Side-chain edits in a minibinder against a PIN family toxin

The target was the PIN family toxin component of a toxin-antitoxin system from the Microgenomates group.

Target sequence: MARNKTRVVLDTNVLVSAIVFGGTPKEVLNLILKEEFIGVTSISLMAELSEVVHKKFSFKKPDLEYLEEQINIDFEVVKPRNSVRSARDDDDNRVLEAAITGECDYIITGDEDLLVLKKYKNIRILTPKEFLSSIVKL

Starting binder sequence: QFELFWEKRDLSLEGFVERVNSFIRNIRDEVSKESIATLEALLAEVEEEPTEETYDKFQDELYKVLKEVLKKEQ

In silico complex, binder last:
């Protein structure tokens, strides 16, 4: 019997890149929007995203509210209850927490501190480009 | 939908370059001059030849700059 849809978490910088700049991060996001995969995020990752786009990309309150609304529609939002301290950077730990809580198959990131792990508790850690290459071969 | 939000953006190469330049202006004092210079050089490569390869090199540096910026917000 085929599994349920593959579940992925995108780190904040991948999602920022997809929204603001495009490229392979946008290609991954588009697969989530088309419901090819289940995108997972968390309350803390959403808060991080909102802060970055507001402060660094000049998104104003209406844009932030629209973005949050769209994420709630297109992503499964989880609320991790247990802290993860497996990575040195707390932002990376927030990604690991969301991936565990959301029962993800993949973490999609450009962060070398996460990528060096290659996987975490059977969750594969890939760049957007690596992820797209892997699903084409399947 | 995300597609409607996304469609409000200028998706041309010119729009992409403007968004990157705006970002650099906003974060210039938060990251090293070396990181800025590298990002600008890779953006120039994208402008000269907008290919998957030039974009991927730019994207890799952008991830590093974004992480540096996020750590400063902590």
């Amino acid at each position: 019997m085929a599994r349920n849809k593959t579940r992925v978490v995108l780190d904040t910088n991948v999602l920022v890149s997809a929204i603001v700049f495009g490229g392979t991060p946008k290609e991954v996001l588009n697969l989530i929007l088309k419901e090819e995969f289940i995108g997972v995020t968390s309350i803390s990752l959403m808060a991080e995203l909102s802060e970055v786009v507001h402060k660094k990309f000049s998104f104003k309150k209406p844009d932030l509210e629209y973005l949050e609304e769209q994420i709630n529609i297109d992503f499964e939002v989880v609320k991790p209850r247990n802290s993860v301290r497996s990575a040195r950077d707390d932002d990376d730990n927030r990604v690991l927490e969301a991936a565990i809580t959301g029962e993800c198959d993949y973490i999609i990131t450009g962060d070398e501190d996460l990528l060096v792990l290659k996987k975490y508790k059977n969750i594969r850690i890939l760049t957007p480009k690596e992820f797209l290459s892997s699903i084409v071969k399947l | 939908q995300f597609e409607l939000f996304w469609e409000k953006r200028d998706l041309s190469l010119e729009g992409f370059v403007e968004r990157v330049n705006s970002f650099i202006r906003n974060i210039r004092d938060e990251v090293s001059k070396e990181s800025i210079a590298t990002l600008e050089a890779l953006l120039a490569e994208v402008e000269e030849e907008p290919t998957e390869e030039t974009y991927d090199k730019f994207q890799d540096e952008l991830y590093k700059v974004l992480k540096e910026v996020l750590k400063k917000e902590q």

All structures and effects reported here were computational predictions, not measurements.

The first design introduced R9L, F16Y, V20D and L62R into the starting binder, which served as the initial reference. Binder Arg9 had grazed target Phe59, while Phe16, Val20 and Leu62 of the binder had surrounded target Phe21. The variant was predicted to be strongly detrimental. No reliable binding pose emerged, plausibly because two charges and a hydroxyl had entered a hydrophobic pocket.

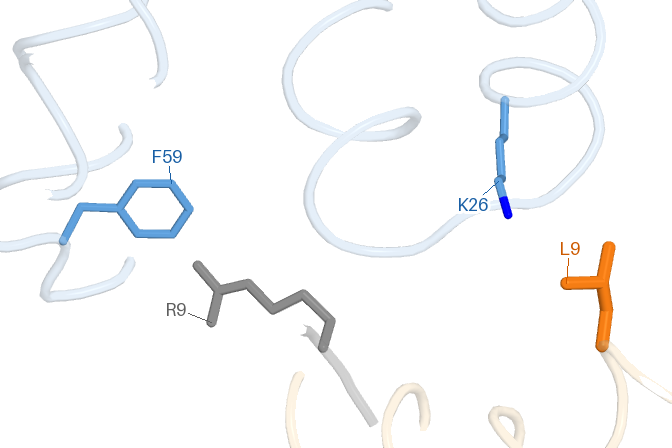
R9L, laid onto the earlier pose, with the old side chain in gray, the new one in orange, and target Lys26 and Phe59 in blue. These views use one predicted model apiece and draw its polar contacts as dashes; only those that persist from model to model count as bonds in the text.

K67R and L70F altered binder helix 3, where Lys67 had formed salt bridges with target Asp89, Asp92, Asp111 and Asp113, and Leu70 had rested on target Val52. The predicted effect on binding was about neutral, and neither edit was kept. Binder Arg67 retained only the Asp111 bridge but hydrogen-bonded to the target Gly110 backbone, perhaps in compensation. The new Phe70 still met target Val52.

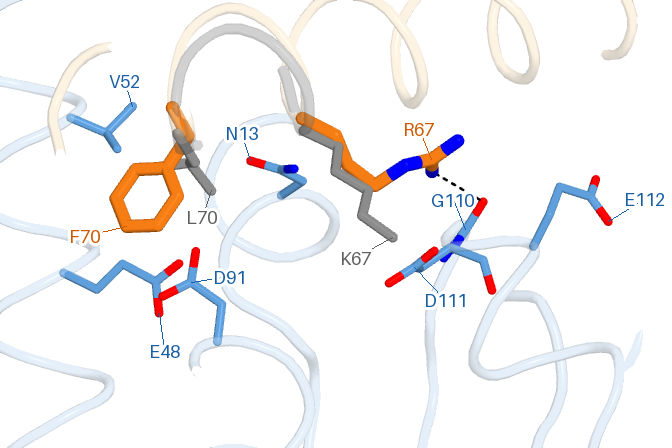
K67R and L70F beside target Val52, Gly110 and Asp111.

W6I and E7F lay in the binder's N-terminal loop, where Trp6 had leaned on target Ile19 and Glu7 had lacked a steady partner. This form was predicted to perform better than the reference and replaced it. The pose shifted: binder Ile6 only brushed target Ile19, while the new Phe7 covered target Ile19 and Phe59 and hydrogen-bonded through its backbone to target Lys26. Binder Leu11, Glu52 and Leu70 gained contacts with target Phe21, Lys129 and Thr12, respectively. A ring at position 7 probably suited the hydrophobic patch, although neither edit was tested alone.

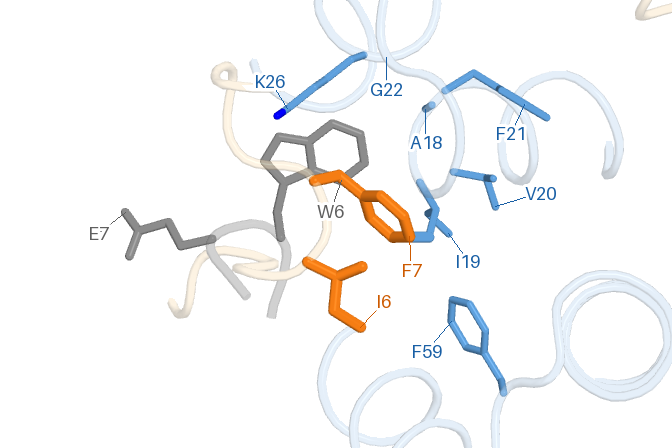
W6I and E7F beside target Ile19, Lys26 and Phe59.

The next design combined R19M and L70F. Binder Arg19 had hydrogen-bonded to the target Val20 backbone and lain against target Val20 and Phe21; binder Leu70 had touched target Thr12, Glu48 and Val52. The computed verdict was strongly detrimental, with no dependable pose. Since L70F had been tolerated earlier, suspicion fell on methionine, whose side chain cannot donate that hydrogen bond.

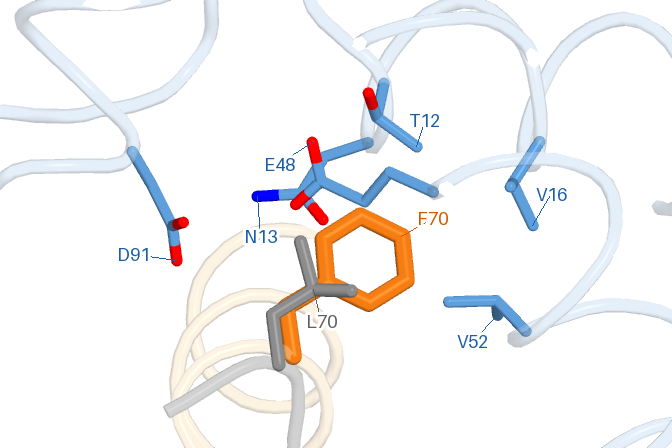
L70F among target Thr12, Glu48 and Val52.

R19K and Q74F replaced the same binder arginine and the terminal Gln74, which had grazed target Asp91. The predicted effect was highly unfavorable for binding, and the binder could not be placed reliably. Positive charge alone may not have substituted for arginine's reach and hydrogen-bonding geometry, though Q74F could also have contributed.

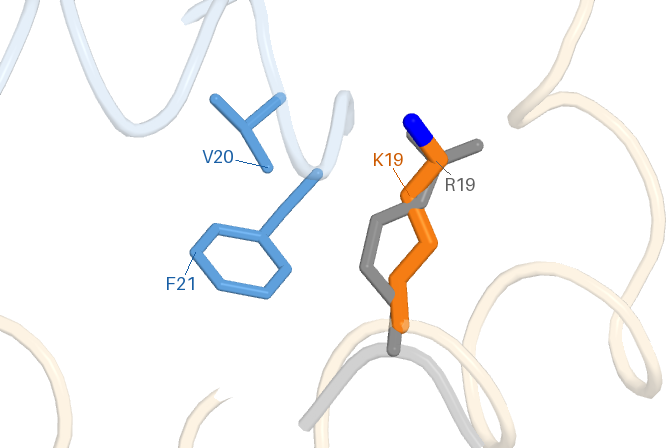
R19K beside target Val20 and Phe21.

L11I and F23Y changed two binder residues that had contacted target Phe21, with Phe23 also reaching target Lys56 and Phe57. This form was predicted to perform far worse than the reference. No credible pose remained to explain the loss or separate the edits.

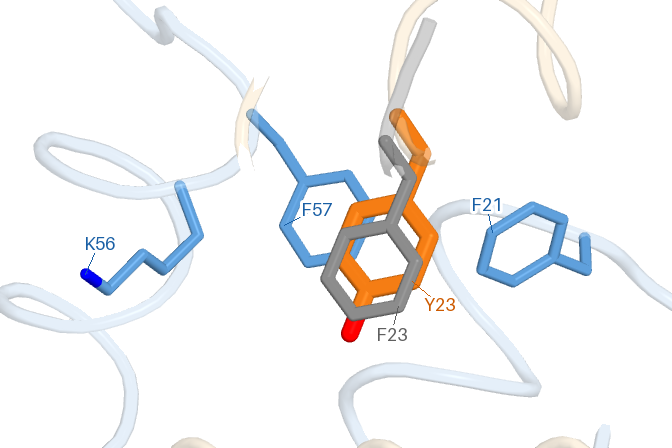
F23Y beside target Phe21, Lys56 and Phe57.

L4V and L70M followed. Binder Leu4 had touched target Gln70, and binder Leu70 had sat among target Thr12, Glu48 and Val52. The variant was predicted to be beneficial and became the reference. Binder Met70 kept the same partners, Val4 had no steady contact, and Glu52 lost its bridge to target Lys129. Flexible methionine may have fitted more comfortably, but the contacts did not explain the gain.

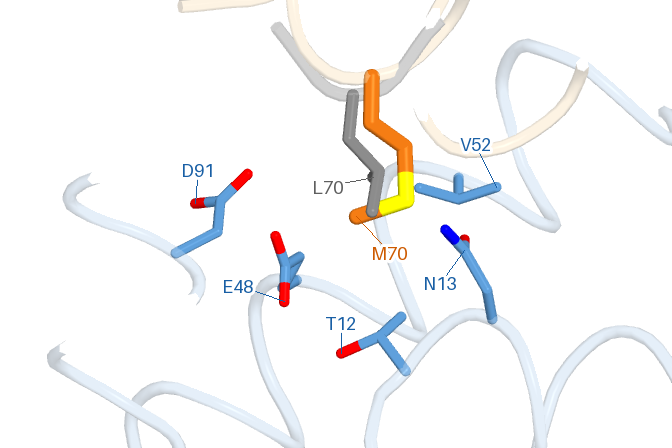
L70M among target Thr12, Glu48 and Val52.

Another design combined E30H, Y55Q, L62A and K67A. In the binder, Glu30 had paired with target Lys56, Leu62 with target Phe21 and Lys67 with the target's aspartate cluster, while Tyr55 had no steady partner. The predicted effect was highly unfavorable, and no trustworthy pose was found. Removing salt bridges and hydrophobic packing together was the likely cause.

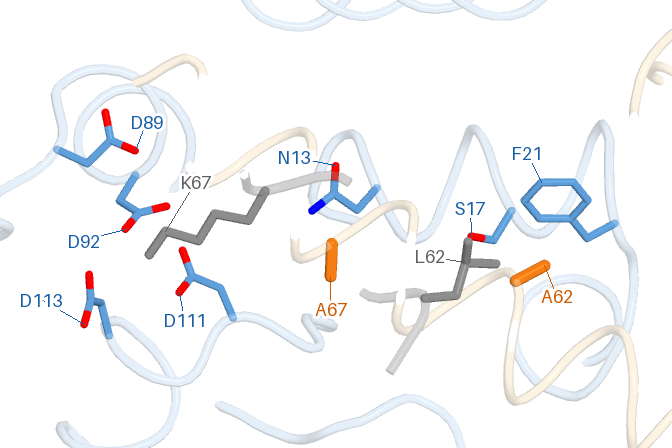
K67A and L62A with target Phe21, Asp89, Asp92, Asp111 and Asp113.

K8Y, R19W, L62M and V69E were made together. Binder Lys8 had brushed target Lys26, and binder Arg19, Leu62 and Val69 had engaged target Val20, Phe21 and Lys56, respectively. This form was predicted to fare far worse than the reference, with an uncertain pose. The result was consistent with a need for arginine at position 19, without isolating it.

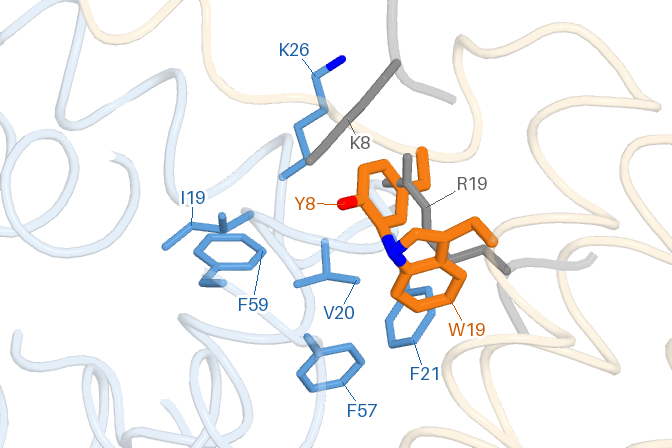
R19W and K8Y near target Val20, Phe21 and Lys26.

F2Y and Y63N replaced binder Phe2, then without a steady contact, and binder Tyr63, which had nestled among target Val14, Pro25, Gly110 and Pro128. The computed verdict was strongly detrimental. No reliable pose resulted, possibly because a small, polar asparagine could not fill the ring's largely nonpolar site.

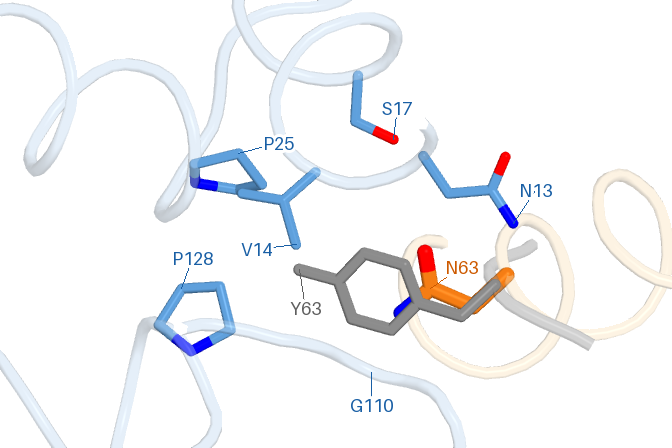
Y63N among target Val14, Pro25, Gly110 and Pro128.

N26E and Q59D exchanged two binder amides for acids. Asn26 had hydrogen-bonded to the target Lys56 backbone, and Gln59 had bonded to target Ser17 while resting on target Pro25. The predicted effect was unfavorable for binding. Both bonds disappeared: binder Glu26 merely lay against target Lys56, and Asp59 scarcely reached target Pro25. Binder Glu73 also stopped packing against target Lys56. The acids apparently offered little in return for these losses.

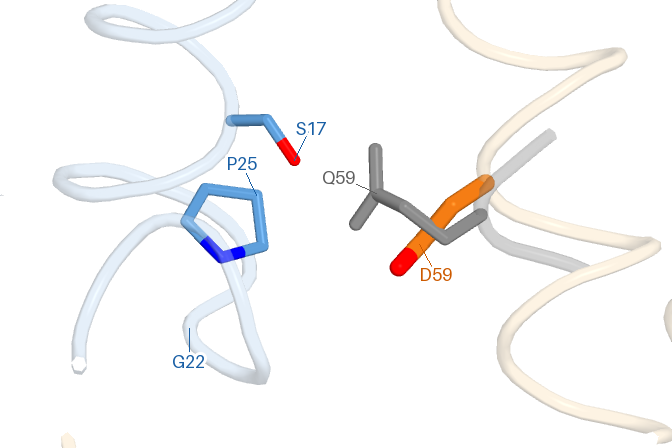
Q59D near target Ser17, Gly22 and Pro25.

F5N was then paired with Y63N. Binder Phe5 had grazed target Lys26, and Tyr63 had occupied the site between the target prolines. This form was predicted to perform far worse than the reference. Binder Asn5 had no steady partner and Asn63 only skimmed target Asn13, Ser17 and Gly110, although Phe7 gained contact with target Gln70. The missing ring at position 63 again seemed the likelier cause.

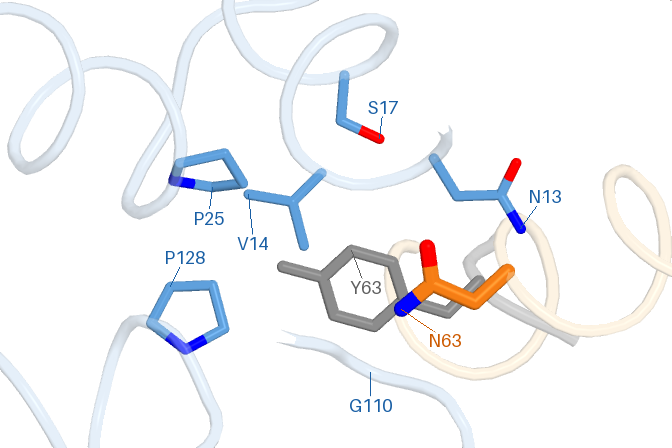
Y63N near target Asn13, Ser17 and Gly110.

R9G and E73L came next. Binder Arg9 had no steady contact, whereas binder Glu73 had bridged to target Lys55 and Lys56 while lying near the like-charged target Glu51. The variant was predicted to be beneficial and became the reference. Binder Leu73 packed against target Glu51, Val52, Lys55 and Lys56, the Gly9 backbone hydrogen-bonded to target Lys26, and Glu52 regained its bridge to target Lys129. Reduced repulsion, added packing and a more flexible loop may have outweighed the lost salt bridges.

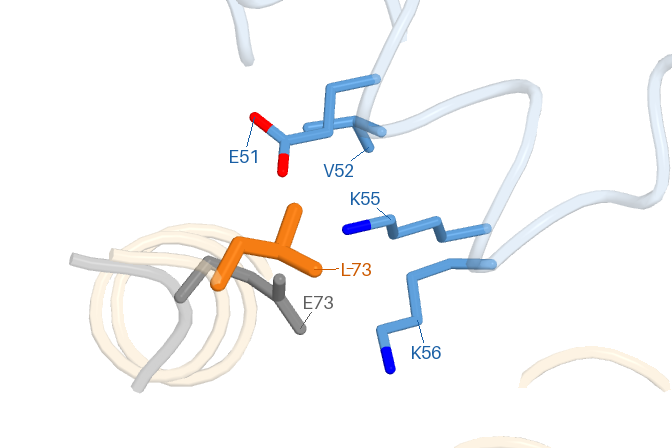
E73L among target Glu51, Val52, Lys55 and Lys56.

F5N and Y63N were repeated on this reference, in which Phe5 had brushed target Ile19 and Tyr63 had contacted target Val14, Gly110 and Pro128. The predicted effect was highly unfavorable. Binder Asn5 grazed target Tyr66, and Asn63 made the same glancing contacts as before, suggesting that gains elsewhere could not offset the lost rings.

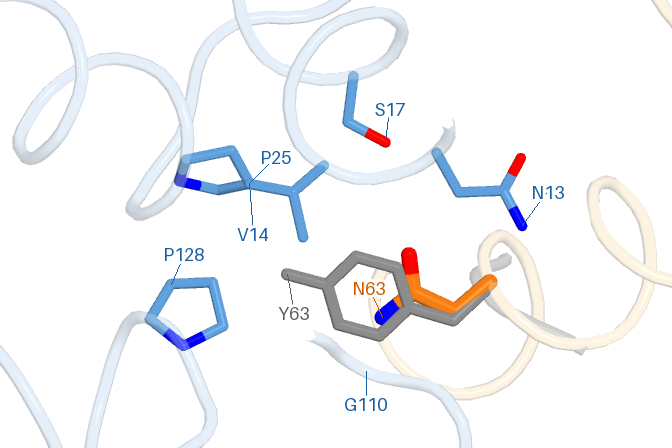
Y63N with target Asn13, Val14, Ser17, Gly110 and Pro128.

L11Q and Q59F changed binder Leu11, lightly touching target Val20 and Phe21, and binder Gln59, the partner of target Ser17 and Pro25. This form was predicted to perform on a par with the reference and was not kept. In a shifted pose, binder Gln11 hydrogen-bonded to target Lys26, and the new Phe59 spread over target Ser17, Phe21, Gly22, Gly23 and Pro25. These gains may have been cancelled by losing the Ser17 bond, binder Arg19's packing against target Val20 and the bridge to target Lys129.

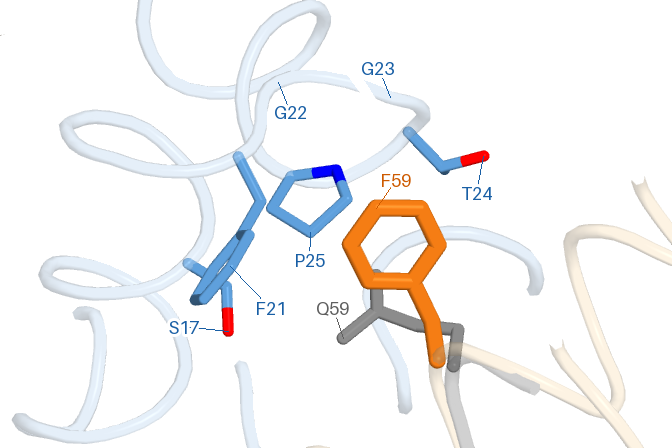
Q59F beside target Ser17, Phe21, Gly22, Gly23 and Pro25.

A further design combined F23Y, E52K, Y55R and Y63F. In the binder, Phe23 had contacted target Phe21 and Phe57, Glu52 target Lys129, Tyr55 target Gly23, and Tyr63 target Val14, Gly110 and Pro128. The variant was predicted to be beneficial and became the reference. Binder Tyr23 kept both aromatic partners, Phe63 added target Pro25, and Lys52 and Arg55 had no steady contacts. Binder Leu66 exchanged packing against target Val16 and Phe57 for a backbone hydrogen bond to target Asn13, while binder Met70 and Gln74 reached target Asp91. Phenylalanine may have suited the nonpolar site better, but no edit was isolated. The tolerance of F23Y here suggested that its earlier failure reflected L11I or the different background.

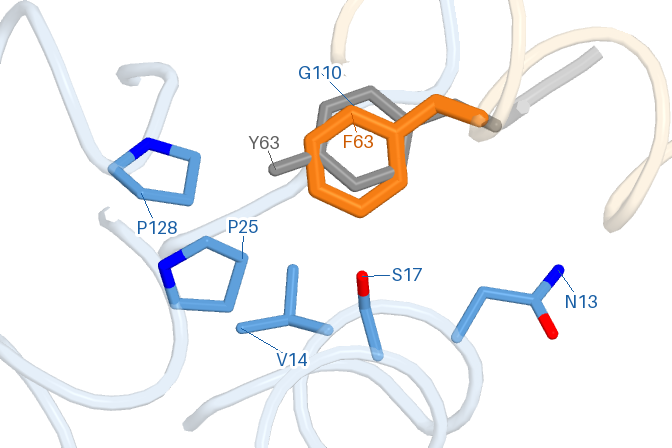
Y63F among target Val14, Pro25, Gly110 and Pro128.

This design was the best overall, with a confidently modelled interface and predicted binding far better than at the start. It carried L4V, W6I, E7F, R9G, F23Y, E52K, Y55R, Y63F, L70M and E73L.

Final binder sequence: QFEVFIFKGDLSLEGFVERVNSYIRNIRDEVSKESIATLEALLAEVEEEPTKETRDKFQDELFKVLKEVMKKLQ

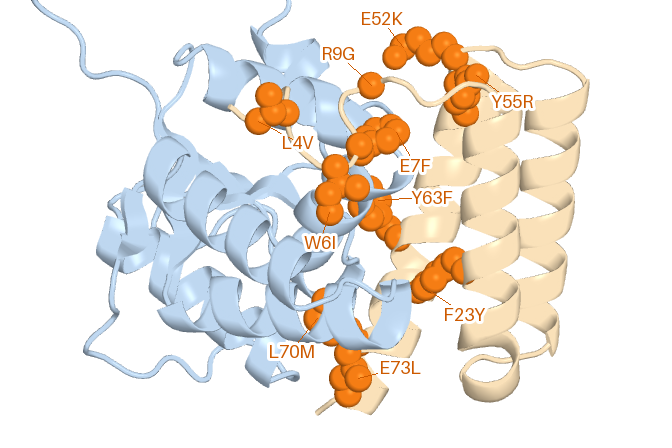
The final complex, with the target in pale blue, the binder in pale orange and side chains differing from the start as orange spheres.

Overall, the predictions favored enclosing target Phe21 with hydrophobic or aromatic side chains at binder positions 7, 11, 16, 20, 23 and 62, with the loop's Phe5 and Phe7 covering target Ile19. They favored an aromatic ring at binder position 63 against target Val14, Pro25 and Pro128, and nonpolar residues at 70 and 73, here methionine and leucine, near target Val52. The favored polar anchors on the binder were Arg19 at the target Val20 backbone, a positive charge at 67 facing the aspartate cluster, Asn26 and Glu30 at target Lys56, and Gln59 at target Ser17, although phenylalanine was tolerated at 59. Changes to avoid, all inferred from combined edits, included replacing Arg19, placing asparagine at 63, introducing charges around target Phe21, putting acids at 26 and 59, and stripping the salt bridges at 30 and 67.